The target was the helix-turn-helix type 11 domain-containing protein from Arcobacter cloacae.

Target sequence: MMNNYALSHKIVSKIIKLSIQNTLKSDQKVLALMKENSKITIYELMEKLSMSESGIKKVIKKLKDENIISGVGSLKSGYWEIIPKVEDK

Starting binder sequence: SREEAERRLDEAAREALKVLPDMSLEEARRFVRNVVRKARRKYPGLRGFSDAELYEIVAEELVRNGGDYREISEAALAAAQ

The two are predicted to dock like this:
């Protein structure tokens, strides 16, 4: 039977592993929601993904910087555009 | 102490950057704090450890298992493409 110290290392290791997986998947989750609803708002993304506003904005900035998405139109009538990839050759 | 906890947090954050190098130091500090928060919430037996102790445990696990964590990170990034 593990004592609390040995148990702490096992628990922490498991949570680190899950946290890495969740962090790296957030880009895909945001993108998938934008594909399903191109008019999805930041607040809807926060709610659906249980992420902070700053977390969502960072993902969006990353996706824009990587030329994967763009915001099209005005704040009231805008939408997210998924930028087609250059074809694999 | 508070100073010791901050030093341990910075050490753990620097180890986390070796696994997830695209993070800023502030993001890495938040990552470590979130790991500790989740650990205490899920496993009440850890609530007897101080912040400094848990940050040190996080750092130790990142050092010990860094290769495995890097493999998980790389596989997840490849799957995202």
């Amino acid at each position: 039977m593990m004592n609390n110290y040995a148990l702490s290392h096992k628990i922490v290791s498991k949570i680190i592993k899950l946290s890495i997986q969740n962090t790296l998947k957030s880009d895909q989750k945001v993108l998938a929601l934008m594909k399903e609803n191109s008019k999805i708002t930041i607040y809807e993304l926060m709610e659906k993904l249980s992420m902070s506003e700053s977390g969502i904005k960072k993902v969006i900035k990353k996706l824009k910087d990587e030329n994967i998405i763009s915001g099209v139109g005005s704040l009231k009538s805008g939408y997210w555009e998924i930028i087609p990839k250059v074809e694999d050759k | 102490s508070r100073e010791e906890a901050e030093r341990r947090l910075d050490e753990a954050a620097r180890e986390a950057l070796k696994v997830l190098p695209d993070m800023s130091l502030e993001e890495a500090r938040r990552f470590v704090r979130n790991v500790v928060r989740k650990a205490r919430r899920k496993y009440p037996g850890l609530r007897g450890f101080s912040d400094a102790e848990l940050y040190e445990i996080v750092a130790e696990e990142l050092v010990r298992n860094g290769g495995d964590y890097r493999e998980i990170s790389e596989a997840a990034l490849a799957a995202a493409q």

All structures and binding outcomes here were computed predictions, not experimental measurements.

In the first step, F31R+K38Y+Y43N+E61D weakened predicted binding. The binder's F31 had rested on target S19 and I20, K38 on I15, Y43 on I11, and E61 on H9 and V12. The variant could not be placed reliably, so its contacts were unknown. Trading two aromatic rings for polar groups may have removed cover from the target's isoleucines. The starting design remained the parent sequence.

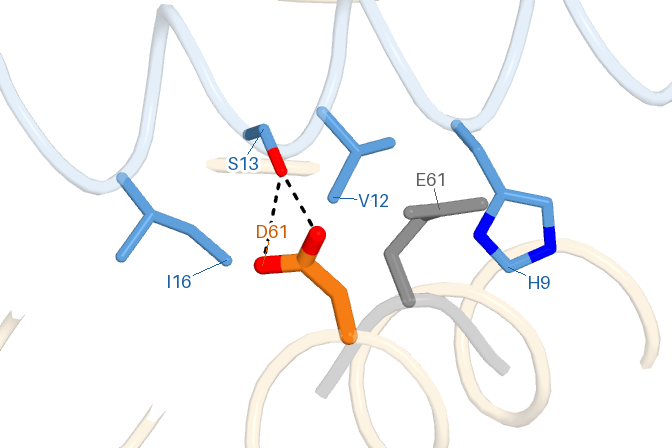
E61D near target H9, V12, S13 and I16, with the old side chain gray, the new one orange and target residues blue. These views use one predicted model apiece and draw its polar contacts as dashes; the discussion ignores those that don't recur across predictions.

E56R+A76I left the design a stronger binder in the model and became the parent sequence. Position 56, in the binder's third helix, made no lasting target contact with either charge. Further along that helix, A76 had touched only target L24, whereas isoleucine also reached Q21, and binder L20 picked up target T23. The larger hydrophobic side chain plausibly filled spare room, although neither substitution was tested alone.

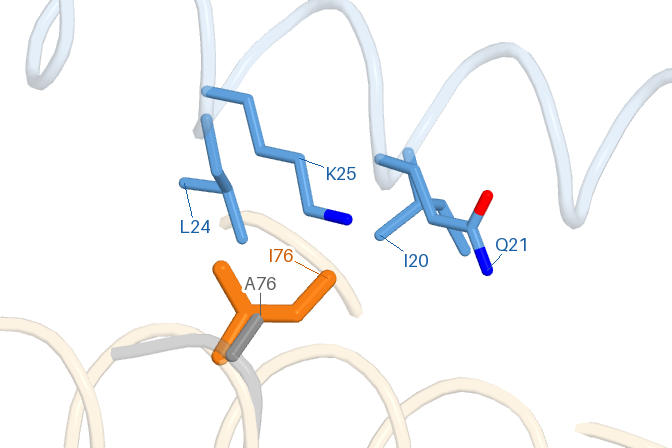
A76I with target I20, Q21, L24 and K25, the old binder overlaid on the new pose.

Against the target, F31M+V35S+F49Y was predicted to perform far worse than the parent sequence and was discarded. In the binder's second helix, F31 had covered target S19 and I20, and V35 had met I15 and I16, while loop residue F49 touched N4. No dependable pose emerged. A serine hydroxyl would be a poor partner for two isoleucines, making V35S one possible cause.

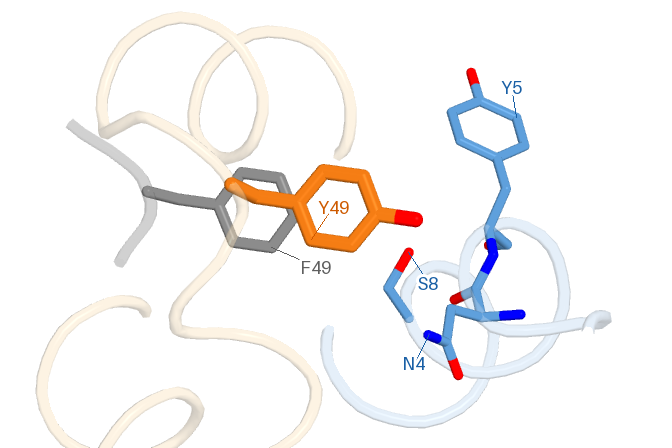
F49Y beside target N4, Y5 and S8.

By the model's reckoning, A52S+V58L+S73M was a far weaker binder than the parent sequence, which was kept. All three positions lay in the binder's third helix: A52 had no stable contact, V58 sat against target V12, and S73 grazed I20 and L24. Leucine might have crowded the fit at V12, but the variant's placement was too uncertain to show this.

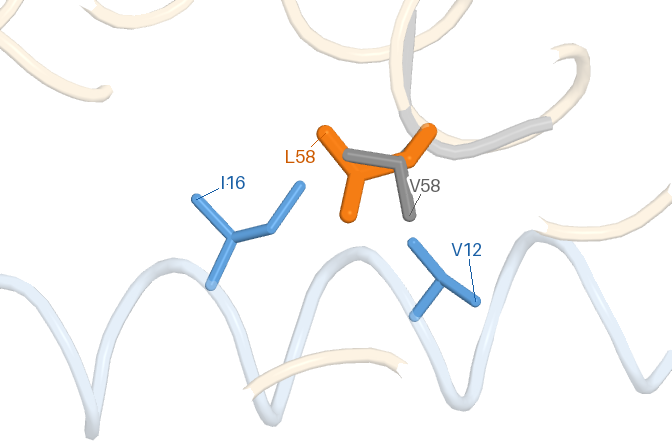
V58L with target V12 and I16, the variant overlaid on the earlier design's pose.

L20K+Y43V+L46F+L62N was expected to bind far less tightly than the parent sequence and was dropped. Binder loop residues had supplied several contacts, L20 with target I20, T23 and L24, Y43 with I11, and L46 with S8 and I11, while L62 in the third helix met I16. The model found no convincing arrangement for the variant. Reshaping both partners of I11 and putting an amide beside I16 could each have disturbed hydrophobic packing.

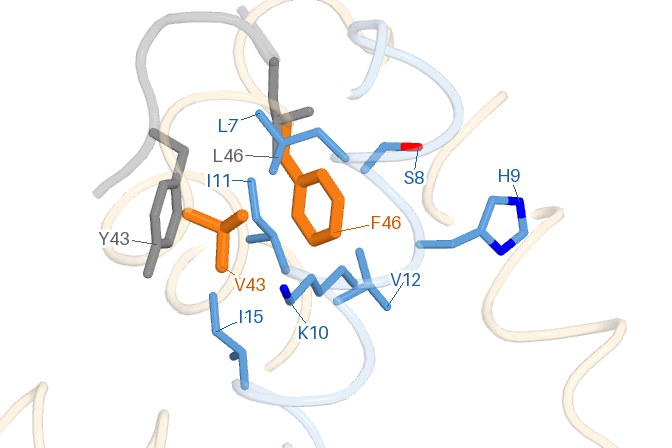
L46F and Y43V with target L7, S8, H9, K10, I11, V12 and I15, the variant overlaid on the earlier design's pose.

M23F+G45E+A59G improved predicted binding and was carried forward. In the binder's loops, M23 had lacked a steady partner, but phenylalanine lay against target T23 and L24. G45 had only brushed target N4, whereas glutamate leaned on L7, presumably through its nonpolar stem. Position 59 stayed out of contact. The added loop packing may have outweighed losses elsewhere, which included binder V19 leaving target I20.

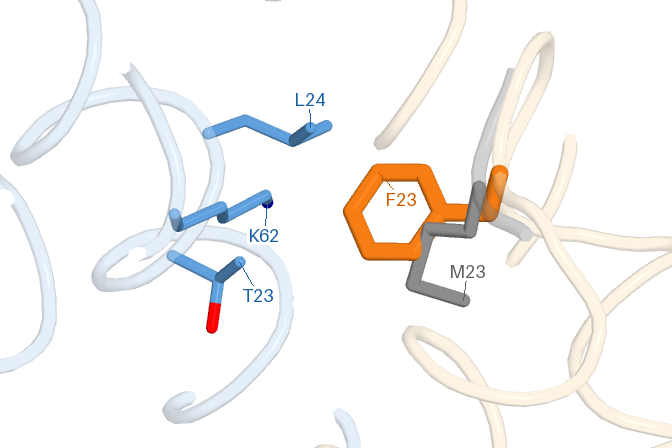
M23F with target T23, L24 and K62, the old binder overlaid on the new pose.

L20V+V35A left the design a much weaker binder in the prediction and was not retained. Binder L20 had packed against target I20 and L24, but valine only skimmed L24. Binder V35 had engaged target I15 and I16, but alanine just grazed I15 and S19. Both smaller side chains apparently fell short of the hydrophobic surface, and a new contact from binder A39 to target I15 did not seem to compensate.

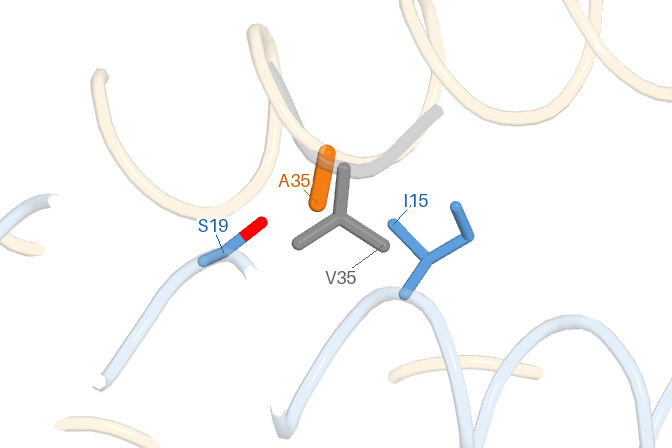
V35A with target I15 and S19, the old binder overlaid on the new pose.

Against the target, L20E+D22G+F49M+S73R was modelled as performing better than the parent sequence and replaced it. Binder position 20 gave up target I20 and L24 for a salt bridge with K62. R73 packed on those two residues, which serine had scarcely reached, and formed a salt bridge with target E66. Each new charge also sat near a like one, E20 near E66 and R73 near K62.

Binder G22 lightly touched target K58, and M49 kept only S8 of phenylalanine's partners N4, Y5 and S8. Binder E27 also paired with target K58, and E61 hydrogen-bonded to H9. The gain may have come from matching the target's charges while arginine's long stem took over the hydrophobic contacts, but no substitution was isolated.

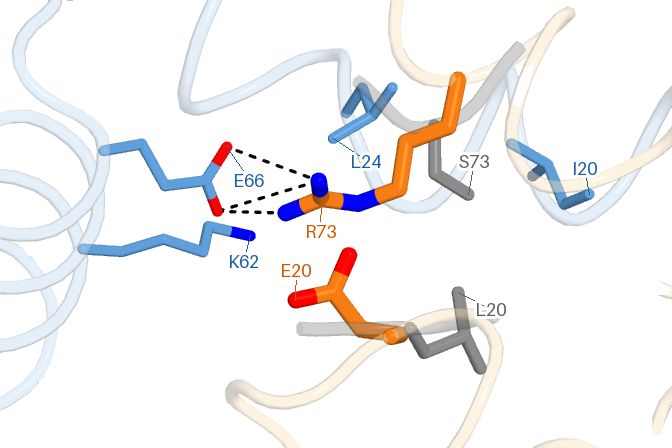
S73R and L20E with target I20, L24, K62 and E66, the old binder overlaid on the new pose.

The model rated E20D+E45K+Y69I+R73K a far weaker binder than the parent sequence, so it was set aside. Binder D20 and K73 preserved the salt bridges, but K73 lost target I20, and K45 hardly reached N4 and L7. In the third helix, Y69 had hydrogen-bonded to target S13 and lain across I16, K17 and I20. Isoleucine, with no ring or hydroxyl, kept only I20. Thinner packing probably contributed to the decline.

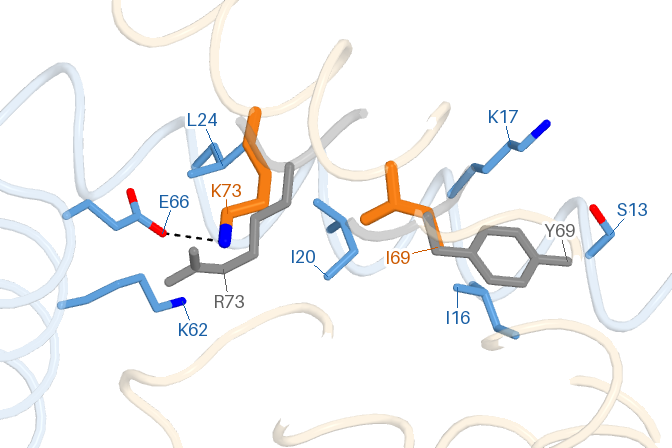
R73K and Y69I with target S13, I16, K17, I20, L24, K62 and E66.

E20L+R73K was expected to bind less tightly than the parent sequence, which stayed in place. Restoring leucine at binder position 20 removed the bridge to target K62 without recovering its earlier packing. K73 again held target L24 and E66 but not I20, and binder Q81 lost target I68 and its hydrogen bond to the I83 backbone. Leucine's usefulness thus seemed to depend on its neighbors.

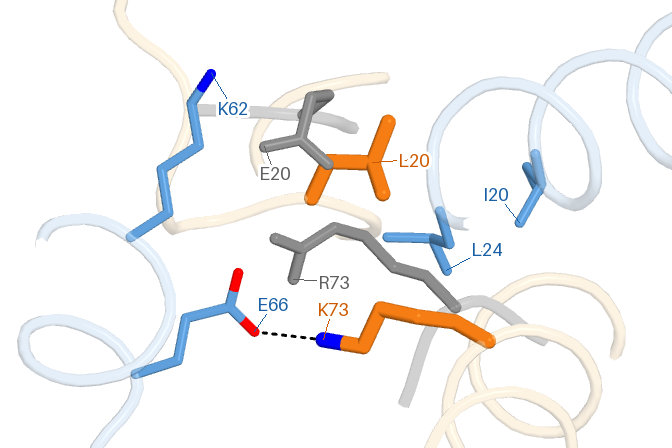
R73K and E20L with target I20, L24, K62 and E66.

E45G+M49F+R73Y sharply weakened predicted binding and was abandoned. Two substitutions restored starting residues in the binder's loop, where E45 had contacted target L7 and M49 had contacted S8. Tyrosine at 73 could not supply arginine's salt bridge to target E66, a possible reason for the loss, though no trustworthy pose was available to confirm it.

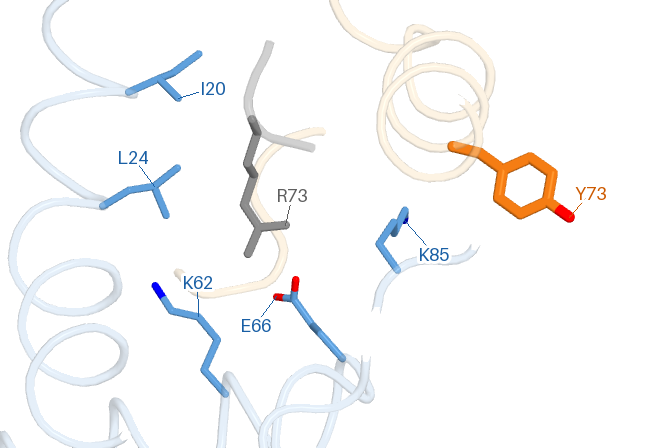
R73Y with target I20, L24, K62, E66 and K85, the variant overlaid on the earlier design's pose.

I57V+R73K+E74G+L77F, all in the third helix, left the design a far weaker binder by prediction and was not adopted. Binder V57 kept target S8, H9 and V12 and added Y5, while G74 removed a like charge near target E66. However, K73 once more lost target I20, and F77 held I68 but gave up leucine's contact with L24. Poorer coverage of I20 and L24 may have mattered, although the contacts did not fully explain so large a drop.

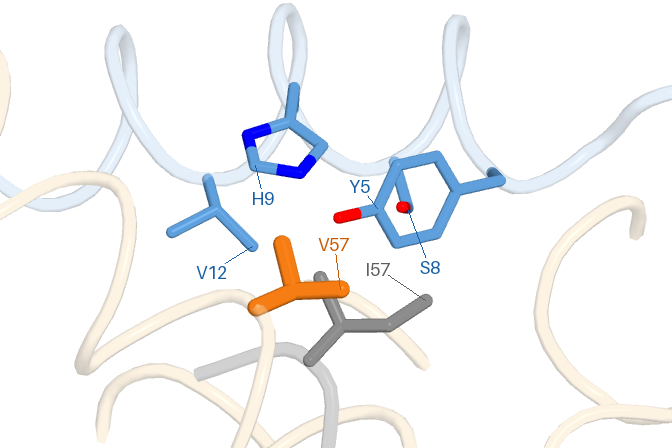
I57V beside target Y5, S8, H9 and V12.

Against the target, R64Q was computed to perform better than the parent sequence and took its place. Both arginine and glutamine at this third-helix position made only glancing contact with target H9. The gain belonged to this single substitution, but the contacts did not account for it.

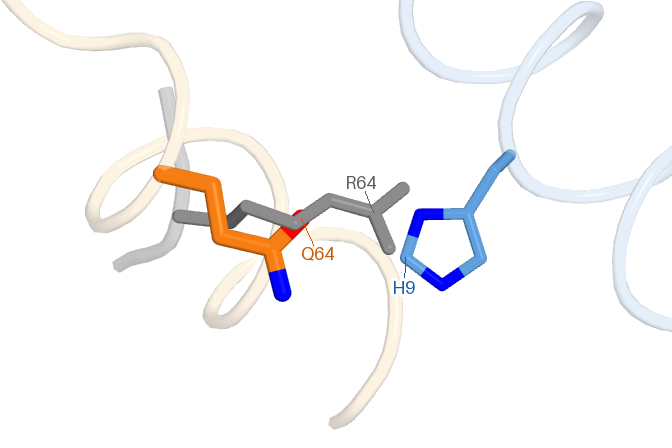
R64Q beside target H9.

By the model's estimate, Y43F+R73P was a much weaker binder than the parent sequence and went no further. Binder Y43 had packed on target I11 and I15 and hydrogen-bonded to K14, a bond that phenylalanine's ring could not make. Proline could not replace R73's reach to target I20, L24 and E66, and might have distorted the third helix. The variant's pose was unresolved, leaving both explanations open.

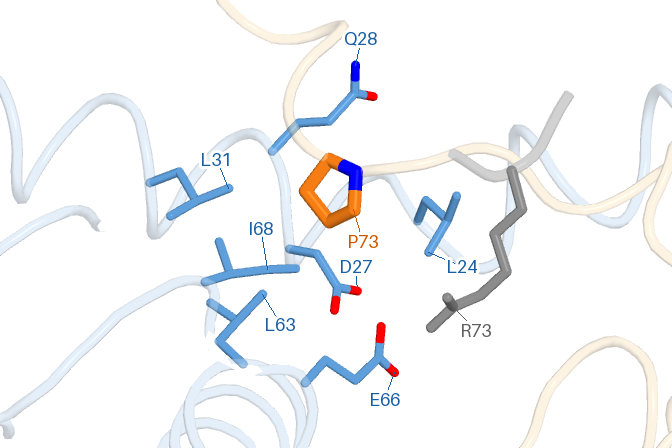
R73P with target L24, D27, Q28, L31, L63, E66 and I68, the variant overlaid on the earlier design's pose.

Taken alone, E20D was predicted to bind less tightly than the parent sequence and was not kept. Aspartate in this binder loop maintained the salt bridge to target K62 and stayed near E66, but lost glutamate's packing on T23. Since the charge was unchanged, glutamate's extra methylene appeared to matter.

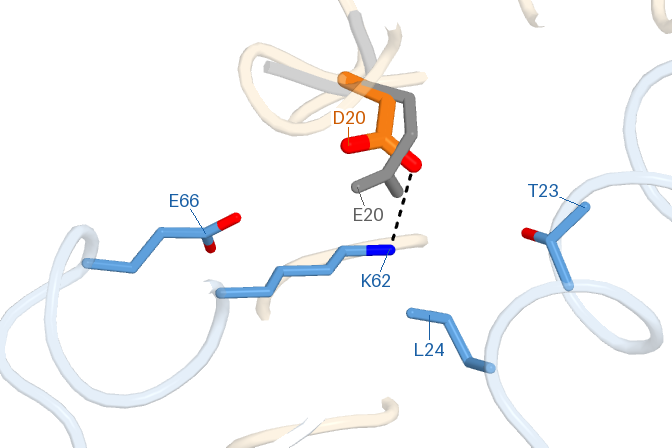
E20D with target T23, L24, K62 and E66.

Y69W+I76L greatly weakened predicted binding, and the parent sequence stood. Binder Y69 had combined a hydrogen bond to target S13 with packing on I16, K17 and I20, while I76 had met Q21, L24 and Q28. Tryptophan's bulk and missing hydroxyl, or leucine's different branching, may have spoiled the fit, but no reliable pose was obtained.

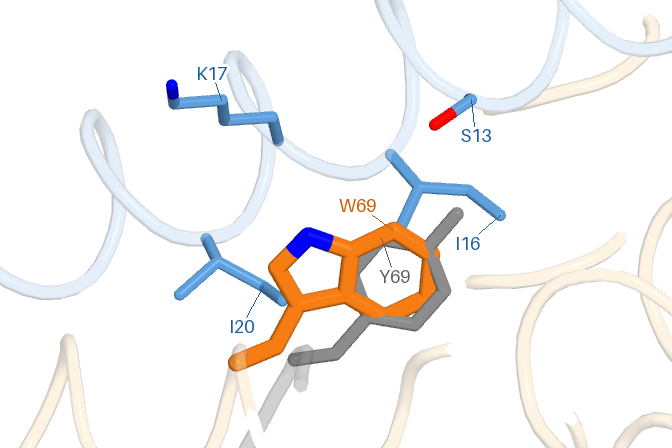
Y69W beside target S13, I16, K17 and I20.

The best design overall carried L20E+D22G+M23F+G45E+F49M+E56R+A59G+R64Q+S73R+A76I. It was predicted to bind far better than the start, with a confidently modelled interface.

Final binder sequence: SREEAERRLDEAAREALKVEPGFSLEEARRFVRNVVRKARRKYPELRGMSDAELYRIVGEELVQNGGDYREIREAILAAAQ

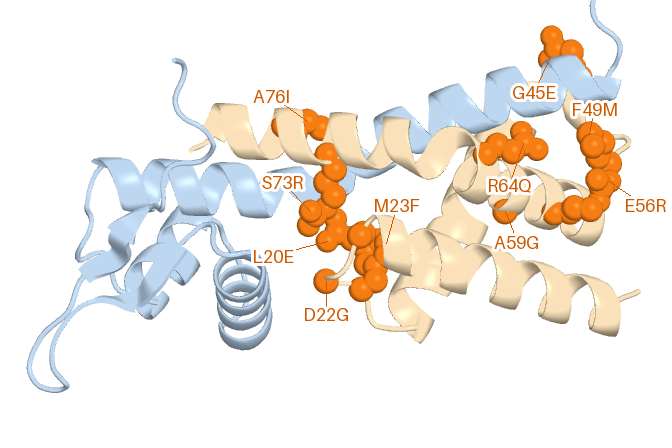
The final complex, with the target pale blue, the binder pale orange and side chains that differ from the start as orange spheres.

The predictions favored broad hydrophobic coverage of the target helix bearing I11, V12, I15, I16, I20 and L24. Binder V35, L46, I57, V58 and L62 supplied aliphatic packing, with F31 against target S19. Tyrosines at 43 and 69 combined packing with hydrogen bonds to target K14 and S13, while binder E60 and E61 hydrogen-bonded to H9. Larger side chains at binder positions 23, 45 and 76 accompanied improvements.

Beside that surface, the predictions favored long, complementary charged residues: binder E20 for target K62, E27 for K58, and R73 for E66, with arginine also covering I20 and L24. They disfavored shortening E20, as well as combinations that shrank V35, replaced either tyrosine or exchanged R73, even for lysine. Only the preferences for glutamate over aspartate at 20 and glutamine over arginine at 64 rested on single substitutions, and the rest were inferred from contacts and grouped changes.